# Substitutions in a minibinder against a DUF3168 domain

The site on this DUF3168 domain-containing protein from Lichenihabitans psoromatis poses a mixed chemical problem. Its strands and adjoining loops set greasy side chains beside acidic ones, so a binder has to cover nonpolar surface while accommodating nearby charges.

Target sequence: MIEPTYALQVAMTAALKAGQGVGAPLFDRVPVTTPDPYVSLGDHRFVPAAADCLDRLGAVHSTLHVFSTAYGSKEARAIAGAIIDRLDHAVIDLGPDWGAIEIAFTGSRIVPEPDGKTSHVVITFTTLLDPA

Starting binder, 69 residues: QHLSRRELGKALFRQFRRDGADAESARAVVLEAVRVMRQAKGPVTVRVTLELPDGRVVTHDVDYNPAFG

In silico complex, binder last:
Amino acid sequence: MIEPTYALQVAMTAALKAGQGVGAPLFDRVPVTTPDPYVSLGDHRFVPAAADCLDRLGAVHSTLHVFSTAYGSKEARAIAGAIIDRLDHAVIDLGPDWGAIEIAFTGSRIVPEPDGKTSHVVITFTTLLDPA
Amino acid sequence: QHLSRRELGKALFRQFRRDGADAESARAVVLEAVRVMRQAKGPVTVRVTLELPDGRVVTHDVDYNPAFG
Repeated sequence: MIEPTYALQVAMTAALKAGQGVGAPLFDRVPVTTPDPYVSLGDHRFVPAAADCLDRLGAVHSTLHVFSTAYGSKEARAIAGAIIDRLDHAVIDLGPDWGAIEIAFTGSRIVPEPDGKTSHVVITFTTLLDPA
Repeated sequence: QHLSRRELGKALFRQFRRDGADAESARAVVLEAVRVMRQAKGPVTVRVTLELPDGRVVTHDVDYNPAFG
């Protein structure tokens, strides 16, 4: 059985890359010299539904980050909107080991960056998981 | 009428959200319903009840057959 947050990351990446994409490349781990704009999507936390965790039912809380140095926040917000449109309530295929019951957008916020130039949007989702 | 447990869980989640349940409460009760469905050995009806923030109590029944997932 594949680790559930990895299976989810693969499925989310596929949904975000489909068609015209979201307007920026996606990274699990962002290379040091990465030009903006870009999206980081490597942050997932699985929380089991039951204290005993015997059936591995639970939720994954995912955090995505959008970075842009375009003037103002318009580019970062547009990329974030495209991410939300593609993932919120989406039908996603996690492969043979896991099923997604539902994925839902739970919030977004703009984070001030020390350089005063970078727009940084944080976007969160929660996905209910059911093992095979 | 031939819905898998995941399709039933999705429908329940969305229905409780339409009823006005907060997301955390809806998630918790749906995961518990899915747990019951995973344990079923044959066709069952799962009755799910949740108190809404406004004090109303809503109940939904799902008919689940493990033969369909």

The binder presents two helices. Helix 1 brings basic side chains to the target's E102 and D130, while helix 2 lies across the target's L57 and L128. All structures and binding effects here are computed, and none is an experimental finding. Each trial is compared with the baseline, the best design up to that point.

## Trial 1: R38Q

R38Q in the binder is predicted to weaken binding greatly. On helix 2, R38 rests against the target's L57 and P131, forms a salt bridge with D130 and hydrogen bonds to the P131 backbone. Glutamine cannot supply the charge, which may explain why the variant has no reliable pose.

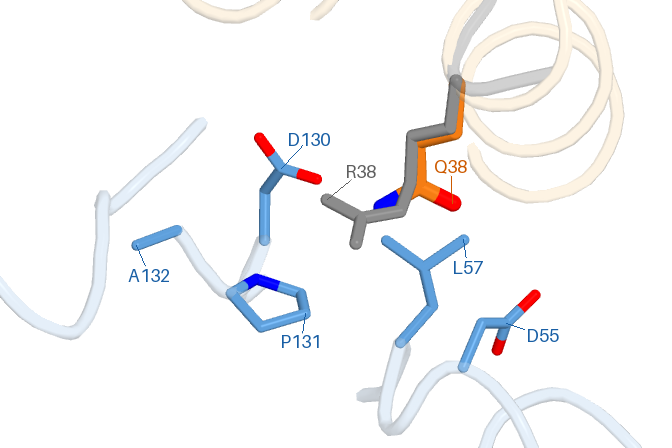
R38Q laid onto the earlier pose near target D55, L57, D130 and P131, with the old side chain gray, the new one orange and target residues blue. Only one of the repeated predictions is pictured each time, with dashes for its possible hydrogen bonds; the text follows the consensus of the predictions, so the two can differ.

## Trial 2: K10R and G42S

If K10R and G42S are introduced together, binding is expected to improve. K10, on helix 1, lies against the target's I101 and E102. Arginine keeps those contacts, adding a salt bridge to E102 and hydrogen bonds to the A100 and I101 backbone. Binder position 42, in a loop, makes no lasting target contact with either side chain. This trial cannot divide the credit, and both substitutions enter the baseline.

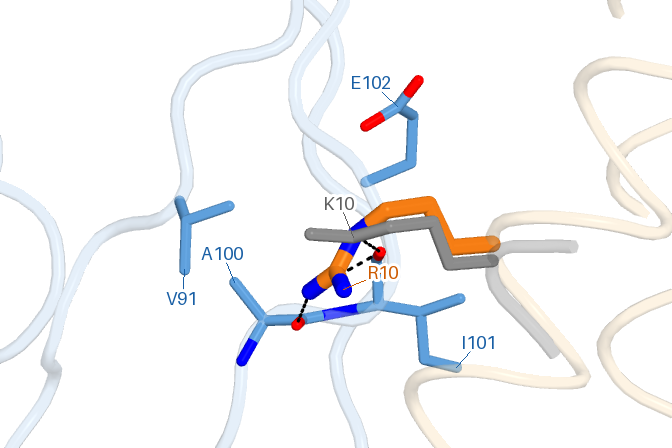
K10R with target A100, I101 and E102.

## Trial 3: A23S

With A23S, predicted binding falls below the baseline. A23, on helix 2, has no persistent target contact, and serine only grazes the target's T106. Elsewhere, binder F13 gains target A104, but binder R5, R27 and R35 lose contacts with target P131, T126 and D55 respectively. The cost may therefore be indirect.

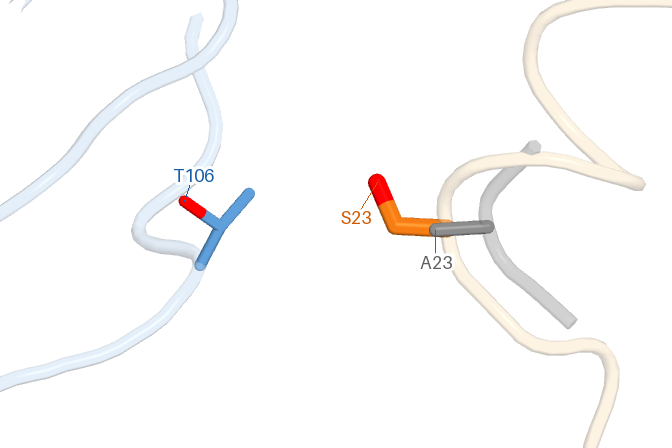
A23S with target T106.

## Trial 4: R5D

The R5D variant seems, in the model, to bind far less strongly than the baseline. R5, on helix 1, pairs with the target's D130 and hydrogen bonds to the P131 backbone. Aspartate would bring a negative charge toward D130, a plausible reason why no dependable pose emerges.

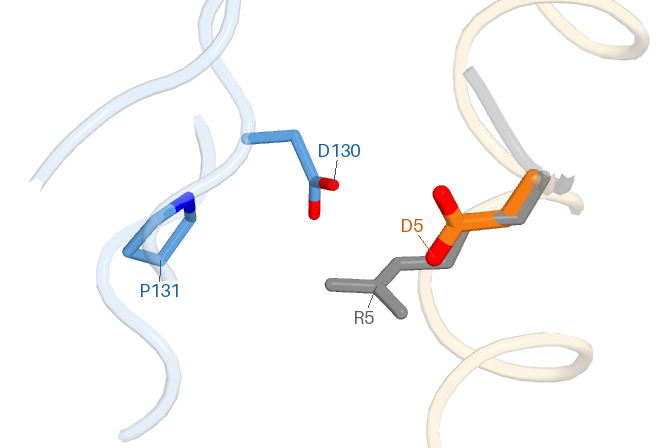
R5D laid onto the earlier pose, with target D130 and P131.

## Trial 5: R6N

R6N in the binder sharply weakens predicted binding. From helix 1, R6 lies against the target's G99 and D130, pairs with the D130 charge and hydrogen bonds to the D130 and P131 backbone. Short, neutral asparagine probably cannot span this network, and its placement is uncertain.

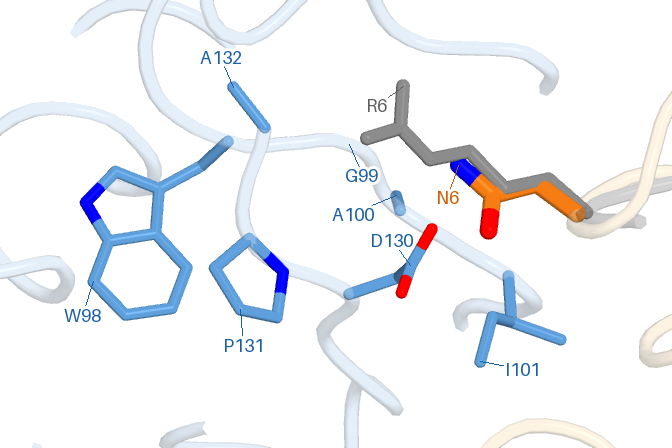
R6N laid onto the earlier pose, with target G99, D130 and P131.

## Trial 6: R10K

If R10K is introduced, binding is predicted to weaken. Lysine still touches the target's I101 and E102 but loses the salt bridge and backbone hydrogen bonds. Because binder S42 remains, this reversal isolates a benefit of arginine, probably from its broad guanidinium group, which donates hydrogen bonds in several directions.

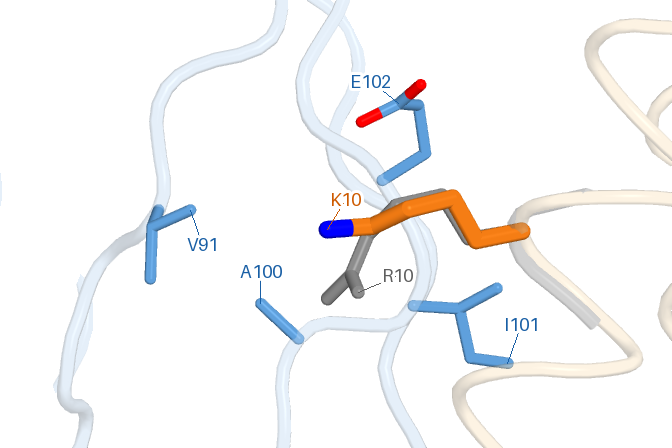
R10K with target A100, I101 and E102.

## Trial 7: R6Q and V34T

With R6Q and V34T, computed binding deteriorates severely, leaving no trustworthy pose. Glutamine removes the charge that binder R6 offers target D130. Threonine adds a hydroxyl where V34, on helix 2, meets the target's nonpolar L57 and I101. Either change could be responsible.

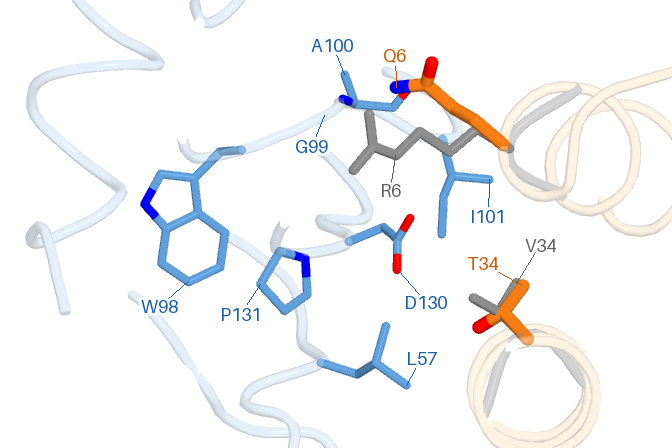
R6Q and V34T laid onto the earlier pose, with target L57, I101, D130 and P131.

## Trial 8: R27A

The R27A variant appears in the prediction to bind more strongly than the baseline. R27, on helix 2, lies over the target's T126 and L128 without a salt bridge, and alanine retains only L128. Binder R6, F13 and E24 gain contacts with target I101, A104 and H61 respectively, although binder R5, R10 and R14 give up some polar interactions. Removing bulk may let the helices settle closer to the strands. R27A is carried forward.

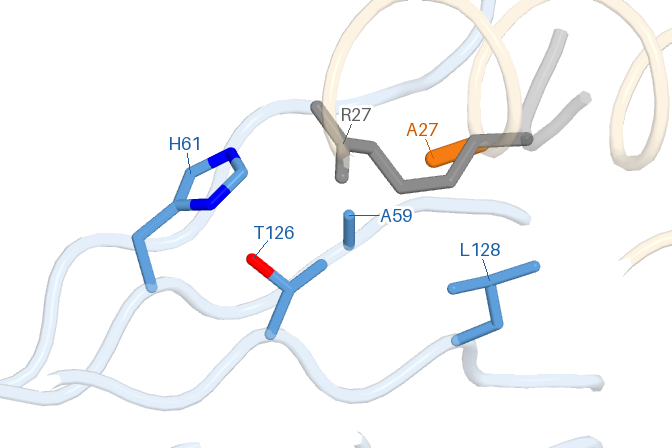
R27A with target H61, T126 and L128.

## Trial 9: R6E

R6E in the binder is predicted to weaken binding. Of arginine's contacts with target G99, I101, D130 and P131, glutamate keeps only G99, and its charge sits close to the like charge of D130. Repulsion is a likely cost, but the contacts do not explain why the loss is milder than with neutral asparagine on an earlier baseline.

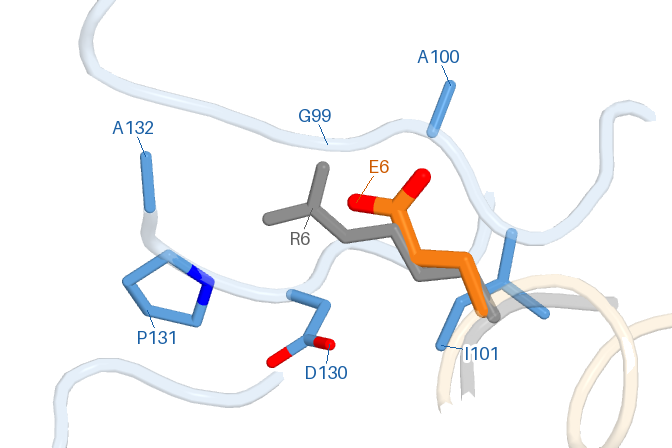
R6E with target G99, I101, D130 and P131.

## Trial 10: R10K

If R10K is introduced into the baseline that now carries A27, binding is expected to weaken greatly. Lysine loses the hydrogen bonds to the target's A100 and I101 backbone and leaves E102 to pair with D130. The pose shifts, and binder R5 switches from target D130 to D55. Arginine's backbone bonds may help hold helix 1 in register.

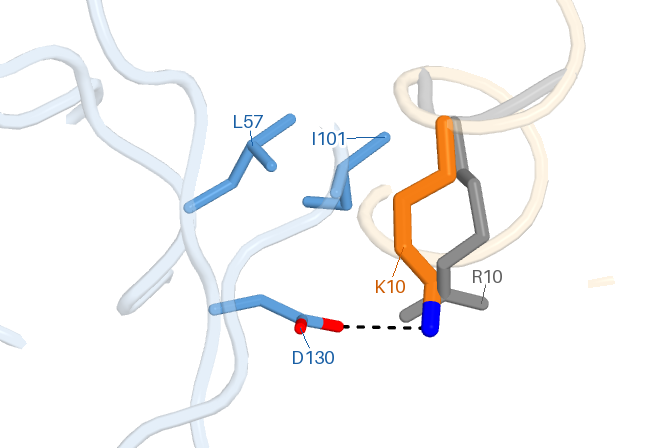
R10K with the old binder laid onto the new pose, near target L57, I101 and D130.

## Trial 11: R38Q

With R38Q, predicted binding improves over the baseline. Glutamine gives up the target's D130 and P131, stays against L57 and hydrogen bonds to the D55 backbone. Binder A23 also gains target T126. The same substitution fares very poorly in trial 1, before K10R, G42S and R27A. Those changes may seat the binder well enough to make the R38 salt bridge dispensable. R38Q joins the baseline.

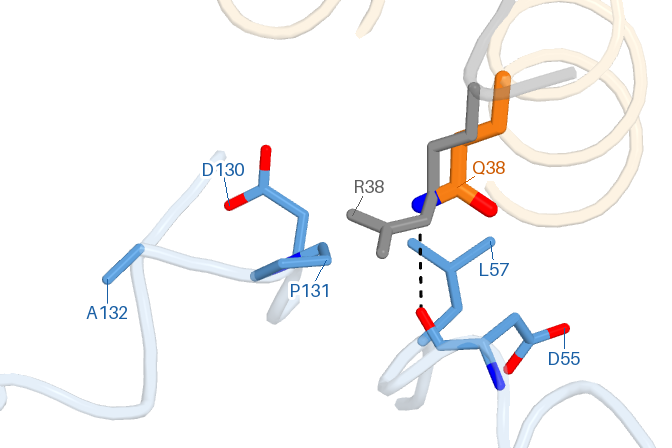
R38Q with target D55, L57, D130 and P131.

## Trial 12: A23S

The A23S variant seems, by computation, to bind about as strongly as the baseline. Binder A23 now touches the target's T106 and T126, and serine keeps both while hydrogen bonding to T126. That bond, absent in trial 3, may offset lost contacts, including binder R10 with target A100 and binder F13 with target A104. Alanine stays.

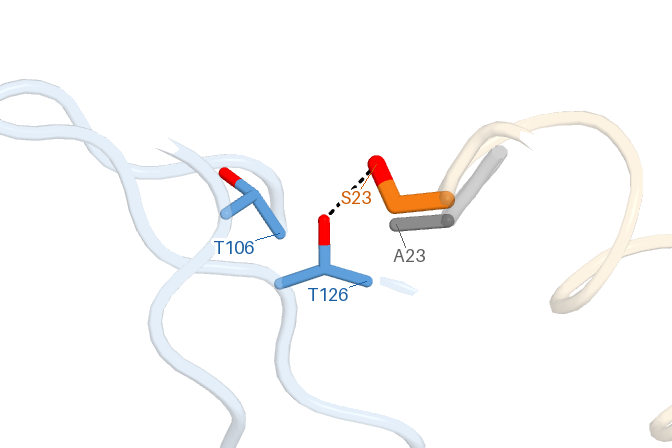
A23S with target T106 and T126.

## Trial 13: A27L

A27L in the binder greatly weakens predicted binding, and the complex cannot be placed with confidence. A27 sits against the target's L128. Leucine suits that neighbor chemically, so its branched bulk is the likelier problem.

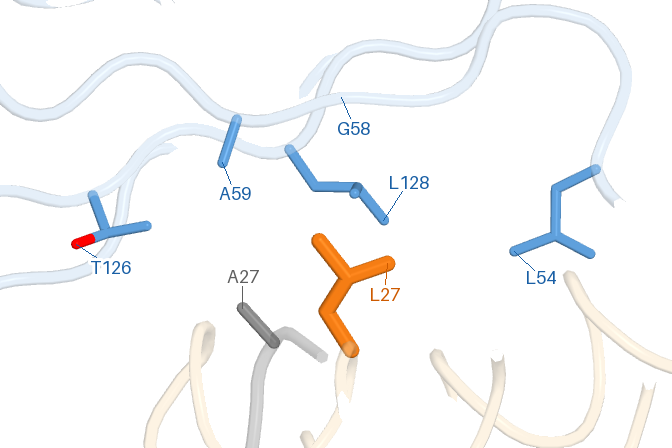
A27L with target A59, T126 and L128.

## Trial 14: A27M

If A27M is introduced, modelled binding drops steeply. Methionine keeps the target's L128 and reaches T126, as arginine does in the starting design. However, binder A23 loses T126, and binder E24 loses both its salt bridge to target R45 and its contact with H61. Even a flexible side chain seems to prop this end of helix 2 away.

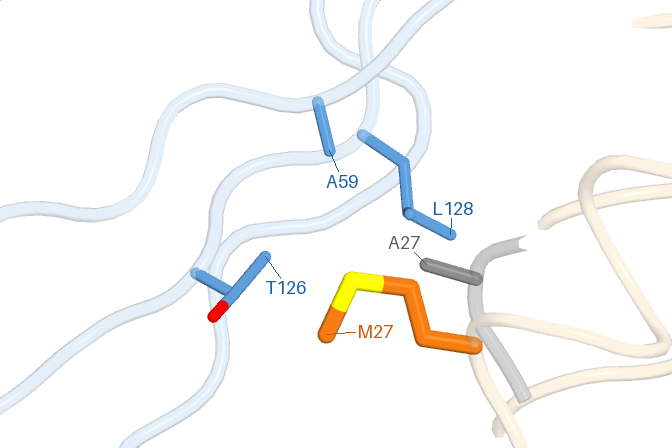
A27M with target A59, T126 and L128.

## Trial 15: L31R

With L31R, predicted binding falls far below the baseline. L31, in the middle of helix 2, covers the target's L57, G58, A59 and L128. Arginine would push a long, charged group into this nonpolar patch, and the model settles on no credible pose.

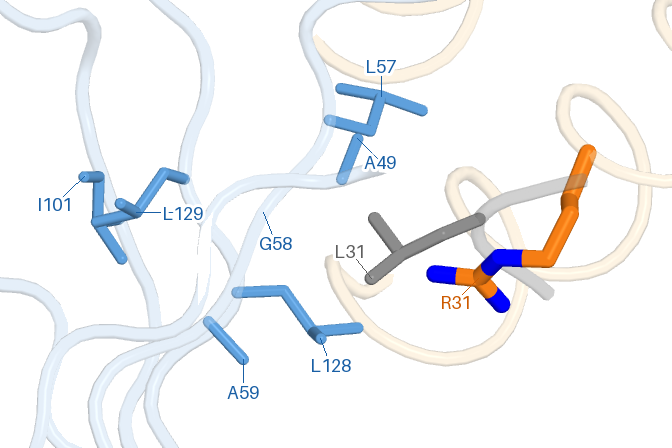
L31R with target L57, G58, A59 and L128.

## Trial 16: A27H

The A27H variant is predicted to bind far less strongly than the baseline, with no secure pose. A rigid, polar ring replaces the methyl group facing the target's L128. Arginine, leucine, methionine and histidine all trail alanine here despite their differing chemistry, which points to limited space.

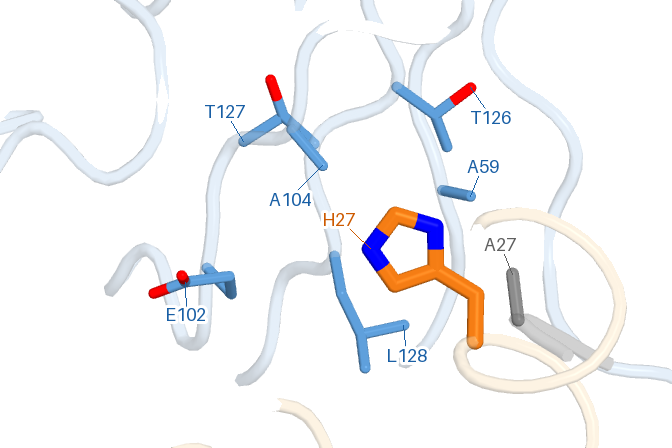
A27H with target A59, T126 and L128.

## Trial 17: A23L

A23L in the binder is expected to weaken binding. Leucine keeps the target's T126 but loses T106, and binder E24 parts from target R45 and H61. Binder R5 and R14 regain polar contacts without making up the loss. As with A27M, extra bulk may displace this end of helix 2.

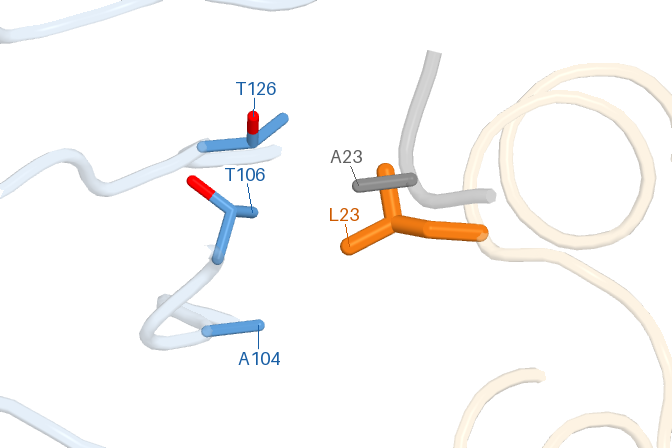
A23L with target A104, T106 and T126.

## Trial 18: L31E

If L31E is introduced, predicted binding weakens drastically and the pose becomes unreliable. Glutamate would place a carboxylate where leucine covers the target's L57, G58, A59 and L128. Both charge signs fare badly, suggesting that burying a charge here is costly.

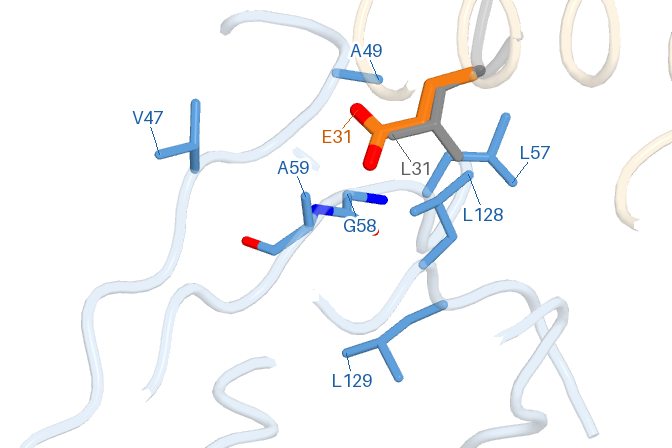
L31E laid onto the earlier pose, with target L57, G58, A59 and L128.

## Trial 19: E24L and R35I

With E24L and R35I, computed binding deteriorates greatly, and no convincing pose remains. On helix 2, E24 pairs with the target's R45 and touches H61, while R35 pairs with the target's D55 and touches L57. Nonpolar replacements can form neither salt bridge, but their separate costs are unknown.

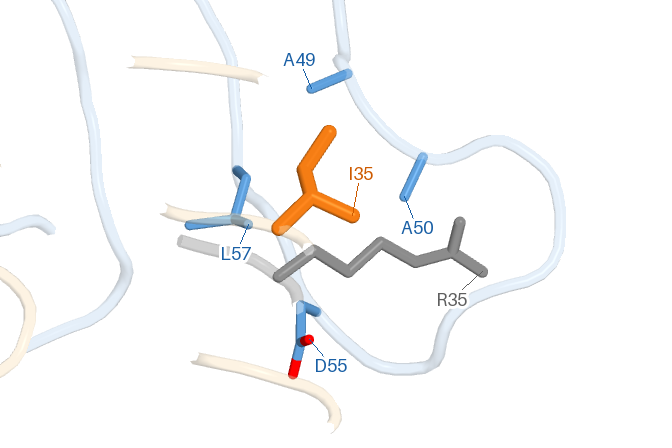
R35I with target A49, A50, D55 and L57.

## The resulting design

The best design, from trial 11, carries K10R, R27A, R38Q and G42S. It is predicted to bind far better than the start, with a confidently modelled interface.

Final sequence: QHLSRRELGRALFRQFRRDGADAESAAAVVLEAVRVMQQAKSPVTVRVTLELPDGRVVTHDVDYNPAFG

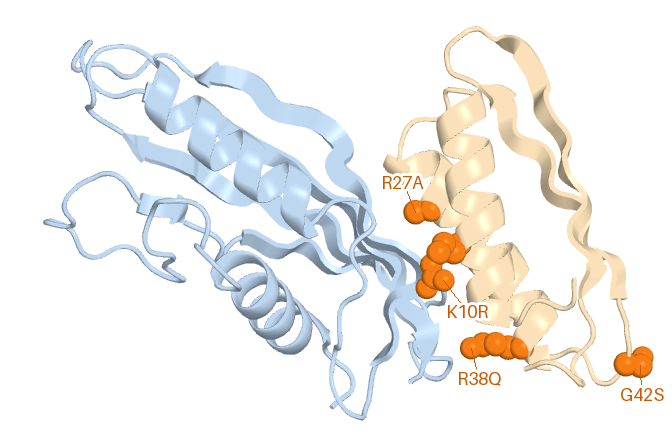
The final complex, with the target pale blue, the binder pale orange and side chains that differ from the start as orange spheres.

## What the target wants from a binder

On helix 1, the predictions favor arginine at binder position 6, for target D130 and the P131 backbone, and at position 10, for the target's A100 and I101 backbone. Lysine is a poorer choice at 10, and acids are disfavored at 5 and 6. Binder F13 and R14, neither tested, complete this side around target E102.

On helix 2, the predictions favor a close nonpolar fit: alanine at binder position 27 against target L128, alanine or possibly serine at 23, and leucine at 31, flanked by V30 and V34. Avoid bulk at 23 and 27 and charge at 31. Binder E24 and R35 border this patch with salt bridges to target R45 and D55, and removing both is disfavored. Glutamine at binder position 38, bonded to the target's D55 backbone, is favored only with the other retained substitutions in place.